# Side-chain substitutions in a minibinder for Cse60

The target is sporulation protein Cse60 from Clostridium.

Target sequence: MQQIEMNFVIFDEDSVQKGFDEFKVLVESELEIFHDKAIITFYTDDIYITKEFSNYVIALSAAGA

Starting binder sequence: SSKAMRKLLKTVKLFYKVVKKKLETEPPSKIRKIFAEAQEILQMLQDVANYMKENGPSEEAVKKLIEKLKGFELFSDDDVAALEADKNSDQ

Modelled complex:
């Protein structure tokens, strides 16, 4: 199980949601939305999944800039 | 409301504009480095945001953050100077 927290001051919530929608097709995963952050859980042994997800969300957020 | 929070948010906005430009203009061989620096900078931004959430606004924490951005290839000297200037908010 791999998990990452994304603060909404820094990360755009819509980009996090879009990134999750893409990744949940590839890997068993859950998204929890709080008022100030998202917590994403990936049910995999791939220790690099959270970095790959972060890169994808960064790219989505940058495209909207 | 605080100057510290506004400057943090400005730094975040500039960060994404810079990442967008680099991803559009740099050769494929640079993409890994762009993301590696972006990840480090985002962690620093989150640490400052969390610090200020727990301890209240801190202009010193934001100043130190902006100073550390000089160590990354992603930001130009002009980018950092723009963040250090007090007058240009995106009101």
């Amino acid at each position: 199980m791999q998990q990452i927290e994304m603060n909404f001051v820094i990360f755009d919530e819509d980009s996090v949601q879009k990134g999750f929608d893409e990744f949940k097709v590839l890997v068993e995963s859950e998204l929890e939305i709080f008022h100030d952050k998202a917590i994403i859980t990936f049910y995999t042994d791939d220790i690099y999944i959270t970095k790959e997800f972060s890169n994808y969300v960064i790219a989505l957020s940058a495209a909207g800039a | 409301s605080s100057k510290a929070m506004r400057k943090l948010l400005k730094t975040v906005k500039l960060f994404y504009k810079v990442v967008k430009k680099k991803l559009e203009t740099e050769p494929p061989s640079k993409i890994r480095k762009i993301f590696a620096e972006a990840q480090e900078i985002l962690q620093m931004l989150q640490d400052v945001a969390n610090y200020m959430k727990e301890n209240g606004p801190s202009e010193e924490a934001v100043k130190k953050l902006i100073e550390k951005l000089k160590g990354f290839e992603l930001f130009s000297d002009d980018d950092v100077a723009a963040l250090e200037a007090d007058k240009n908010s995106d009101q």

No experiments stand behind the structures or binding outcomes described here; all are computed predictions.

## 1. L45→A

Binder L45, on helix 2, rests against target I10. With alanine there, predicted binding surpasses that of the parent, here the starting design.

A45 still reaches I10. Binder Y16 gains contact with target I58, while binder Q46 loses target I10 and F11. These shifts do not clearly explain the gain. The variant becomes the parent.

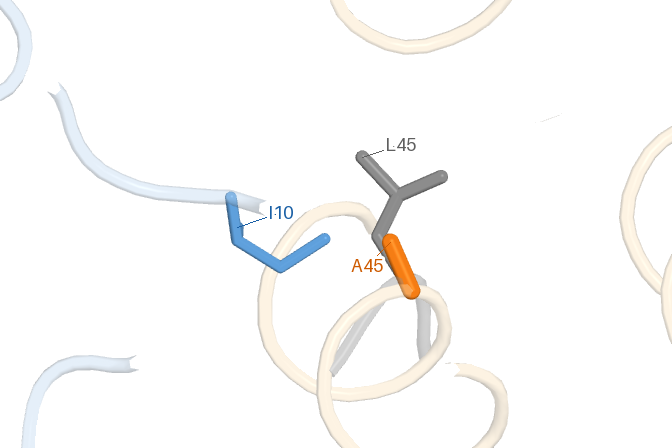
L45→A beside target I10, with the old side chain gray, the new one orange and target residues blue. Each close-up shows one of several predicted models, with close polar atoms joined by dashes; some don't hold up in repeat predictions, and the text doesn't count them.

## 2. L42→A

Binder L42, on helix 2, touches the hydrophobic target residues I10, F11 and I58. The computed verdict on the alanine variant is an improved binder.

A42 touches only F11, and binder F35 loses target I58, but binder Q46 regains target I10 and F11. The smaller side chain may let the helix settle against this target loop. A42 is carried forward.

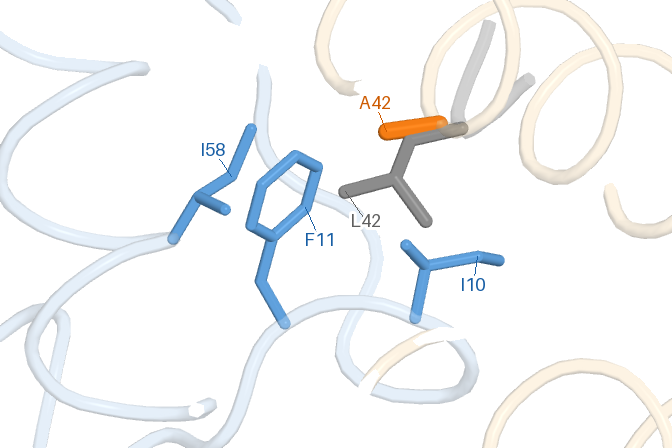
L42→A with target I10, F11 and I58.

## 3. L8→F and A42→R

Binder L8, on helix 1, contacts target V9, and binder A42 contacts target F11. The double variant's modelled binding is far weaker than the parent's.

F8 adds target I10 and R42 keeps F11, but binder A38 loses target I58. A long, charged arginine may suit this hydrophobic patch poorly, although either substitution could be responsible. Neither is kept.

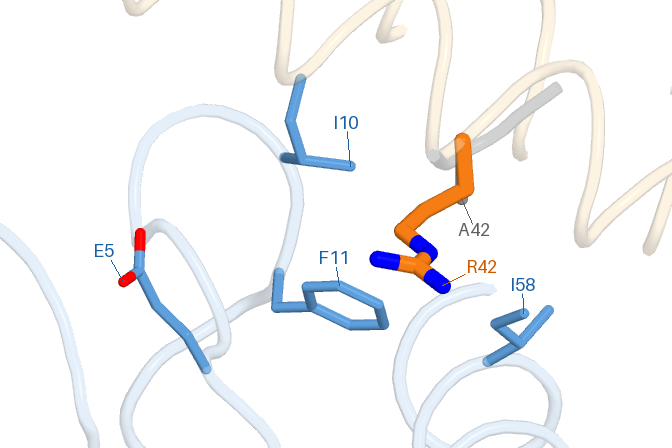
A42→R with target E5, I10, F11 and I58.

## 4. Q46→H

Binder Q46, on helix 2, hydrogen-bonds to the backbone of target N7 and lies against N7, I10 and F11. Versus the parent, the histidine variant is predicted to bind worse.

H46 keeps the hydrogen bond but loses I10 and F11, suggesting that a rigid ring cannot follow the loop as glutamine does. The parent stays.

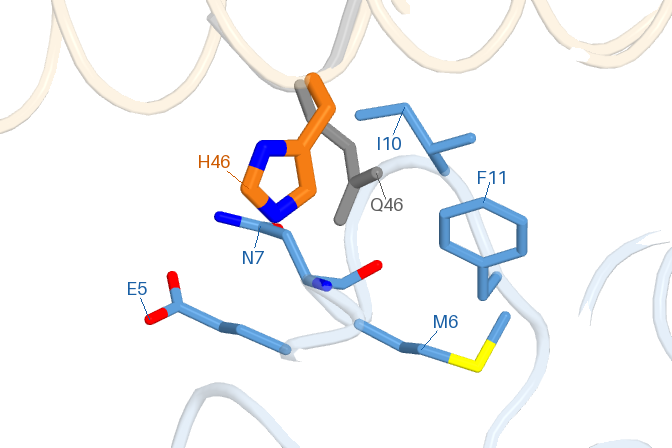
Q46→H with target N7, I10 and F11.

## 5. Y16→W and D86→I

Binder Y16, on helix 1, hydrogen-bonds to the target's I10 backbone and touches its I58, S61 and A62. Binder D86, on helix 4, makes no lasting target contact. With both substitutions, predicted affinity goes up.

W16 preserves the tyrosine's contacts and adds target F11, while binder F35 and Q39 gain target I58. I86 remains out of steady contact. The indole, a broader ring that still donates a hydrogen bond, is the likelier cause, but neither substitution is tested alone. Both enter the parent.

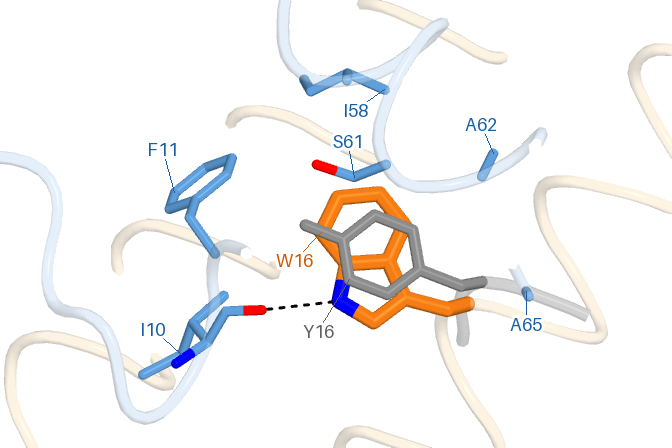
Y16→W with target I10, F11, I58, S61 and A62.

## 6. K17→Q

Binder K17, on helix 1, only grazes target A65. Per the model, glutamine here probably leaves recognition of the target intact.

Q17 is just as marginal, so the charge seems to matter little. The parent keeps K17.

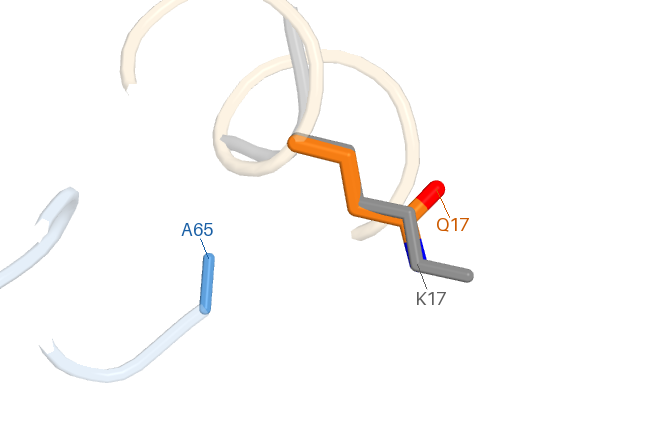
K17→Q near target A65.

## 7. Q46→L

Binder Q46 bonds to the target's N7 backbone while touching its I10 and F11. Predicted binding by the leucine variant trails far behind the parent's.

L46 touches only N7, and its side chain cannot hydrogen-bond. Binder N50 also loses its bond to N7, and binder L8 and A49 lose target V9. Removing the amide appears to loosen this whole stretch of interface. Q46 stays.

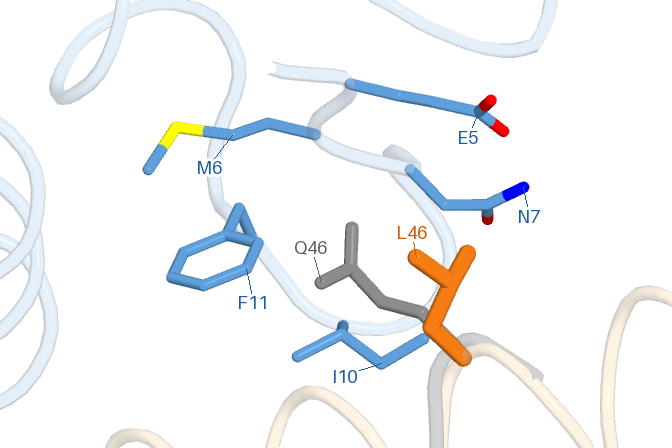
Q46→L with target N7, I10 and F11.

## 8. A45→Q

Binder A45 sits against target I10. The glutamine variant is computed to be a roughly equivalent binder.

Q45 maintains that contact. The position evidently tolerates a longer, polar side chain, so size alone is unlikely to explain alanine's advantage over leucine. The parent keeps A45.

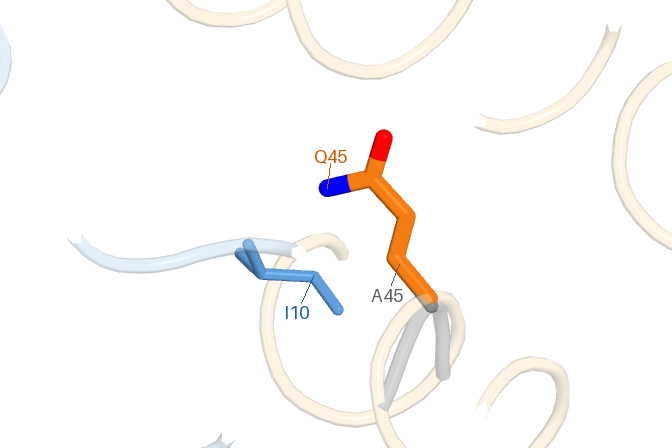
A45→Q beside target I10.

## 9. K20→V and A42→V

Binder K20, on helix 1, lies along target A62 and A65 and hydrogen-bonds to the A65 backbone. Binder A42 touches target F11. With two valines, expected binding is weaker than the parent's.

V20 retains only A62. V42 adds target I10, but binder Q46 loses target F11. Lost reach at position 20, crowding at 42, or both could account for the decline. Neither is carried forward.

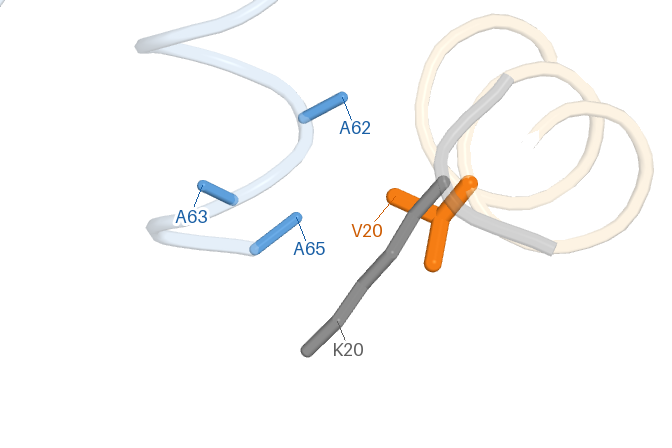
K20→V with target A62, A63 and A65.

## 10. Q46→H

This substitution returns in a parent that now carries W16 and I86, where binder Q46 still engages target N7, I10 and F11. The variant is predicted to bind worse than that parent.

H46 touches target E5 and N7, this time without the backbone hydrogen bond. Both histidine variants lose I10 and F11, which points to that packing as important. The parent is unchanged.

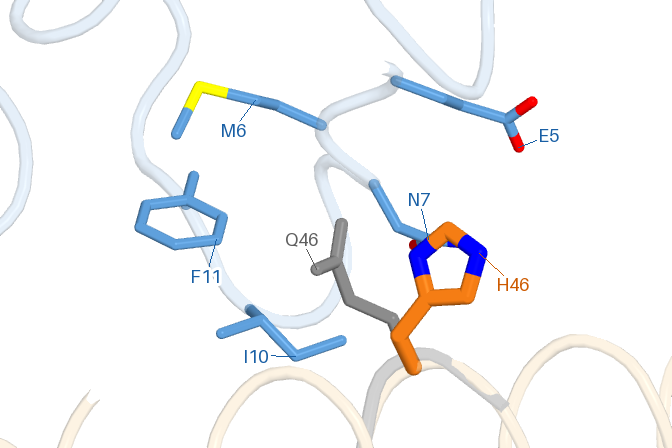
Q46→H with target E5, N7, I10 and F11.

## 11. K20→R

Binder K20 contacts target A62 and bonds to the target's A65 backbone. With arginine, predicted affinity is essentially flat.

R20 preserves these contacts and adds a hydrogen bond to the backbone of target A63, with no evident benefit. Either long, basic side chain seems adequate. K20 stays.

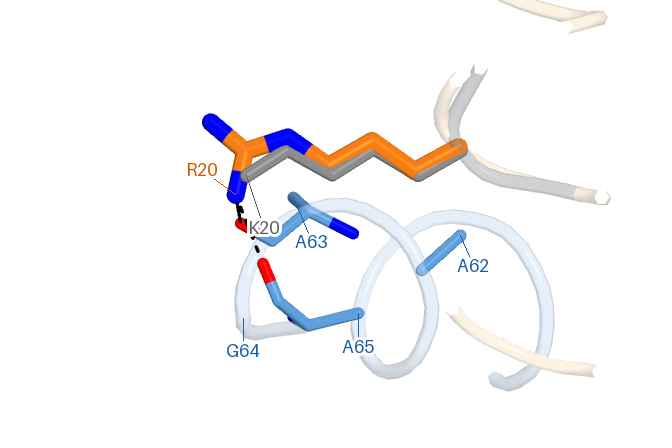
K20→R with target A62, A63, G64 and A65.

## 12. V12→N and A45→I

Binder V12, on helix 1, and binder A45 both touch target I10. Per the model, this pair of substitutions severely impairs recognition.

Both new residues still touch I10, and N12 hydrogen-bonds to the target backbone at V9 and I10. However, binder L8 loses target V9, and binder Q46 loses target F11. Burying a polar amide may cost more than its bonds repay, or branched isoleucine may fit poorly; the pair cannot separate these explanations. Neither is kept.

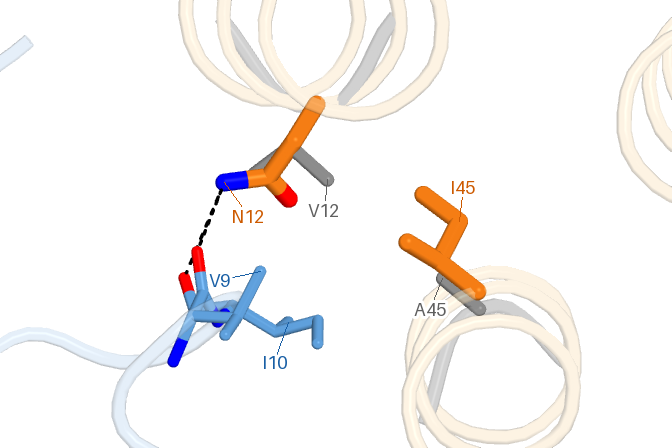
V12→N and A45→I with target V9 and I10.

## 13. W16→M

Binder W16 bonds to the target's I10 backbone and spans its F11, I58, S61 and A62. Modelled binding by the methionine variant falls short of the parent's.

M16 touches target I10, F11, S61 and A62 but gives up I58 and the hydrogen bond. A flexible hydrophobic chain apparently replaces only part of what the indole supplies. W16 stays.

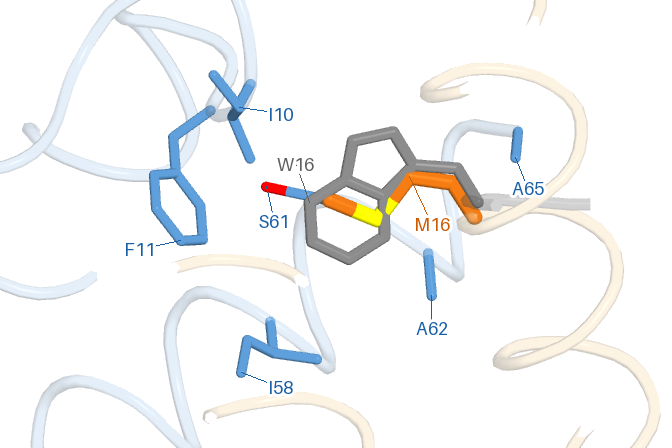
W16→M with target I10, F11, I58, S61 and A62.

## 14. L8→V and K20→Y

Binder L8 rests on target V9, while binder K20 reaches target A62 and A65. The predicted verdict is an impaired binder.

The shorter V8 hardly reaches V9. Y20 lies against target A62 and A63 but loses A65 and its backbone bond. Either loss could contribute, and the parent stands.

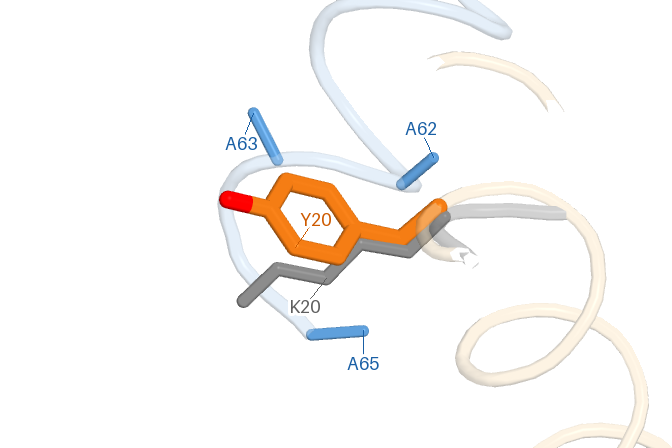
K20→Y with target A62, A63 and A65.

## 15. W16→F and A49→L

Binder W16 bridges the target's I10–F11 loop and its helix. Binder A49, on helix 2, touches target V9. This variant's computed binding is weaker than the parent's.

F16 has no side-chain donor for the I10 bond and also loses F11. L49 adds contact with target N7, while neighbouring binder N50 loses its bond to N7. Either missing bond might matter, and neither substitution is kept.

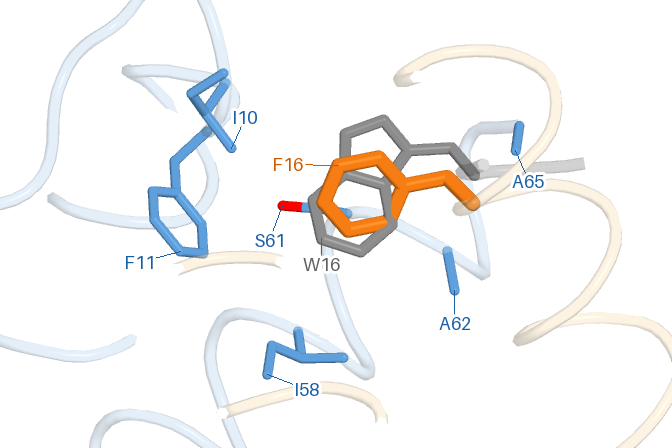
W16→F with target I10, F11, I58, S61 and A62.

## 16. W16→L

Binder W16 engages target I10, F11, I58, S61 and A62. Versus the parent, the leucine variant is expected to bind worse.

L16 retains only S61 and A62. Like methionine and phenylalanine, leucine loses the backbone bond, supporting a role for hydrogen bonding as well as reach. The parent remains.

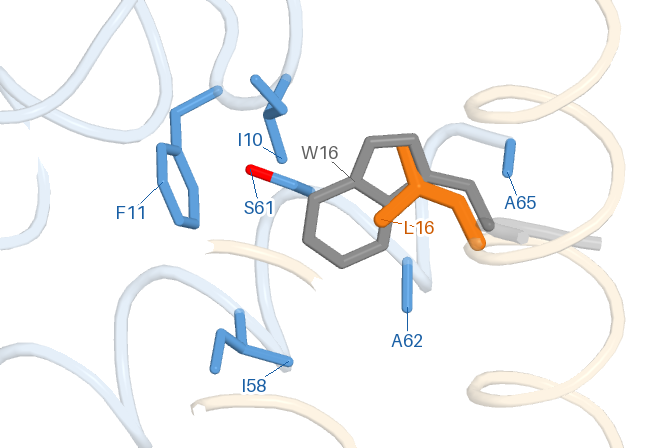
W16→L with target I10, F11, I58, S61 and A62.

## The resulting design

The best design is variant 5, which carries Y16→W, L42→A, L45→A and D86→I. It is predicted to bind far better than the start, and its interface is modelled with confidence.

Final binder sequence: SSKAMRKLLKTVKLFWKVVKKKLETEPPSKIRKIFAEAQEIAQMAQDVANYMKENGPSEEAVKKLIEKLKGFELFSDDDVAALEAIKNSDQ

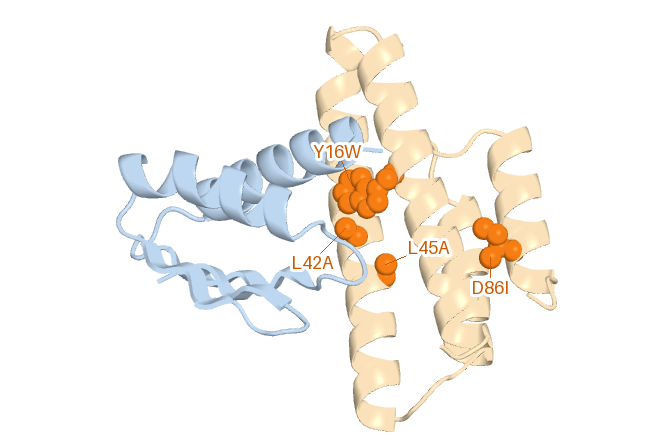
The final complex, with the target pale blue, the binder pale orange and side chains that differ from the start as orange spheres.

## What this target wants from a binder

The predictions favor a binder that covers the target's hydrophobic V9–F11 loop and the helix face around its I58 and A62, while hydrogen-bonding to exposed backbone. Tryptophan at binder position 16 and glutamine at 46 each combine packing with such a bond. Lysine or arginine at 20 reaches the backbone at the target's C-terminal end.

Alanine is favored over leucine at binder positions 42 and 45, with glutamine also tolerated at 45. The best design retains hydrophobic L8, V12 and A49 against the target loop. Binder F35 and Q39 meet the target helix, binder N50 bonds to target E5 and N7, and binder K53 forms a salt bridge with target D36, although no variant tests these four.

The predictions argue against histidine or leucine at binder position 46, and against methionine or leucine at 16. Paired substitutions also suggest caution with arginine or valine at 42, asparagine at 12, and valine or tyrosine at 20. An added contact does not by itself improve predicted binding, so check what the neighbouring residues lose.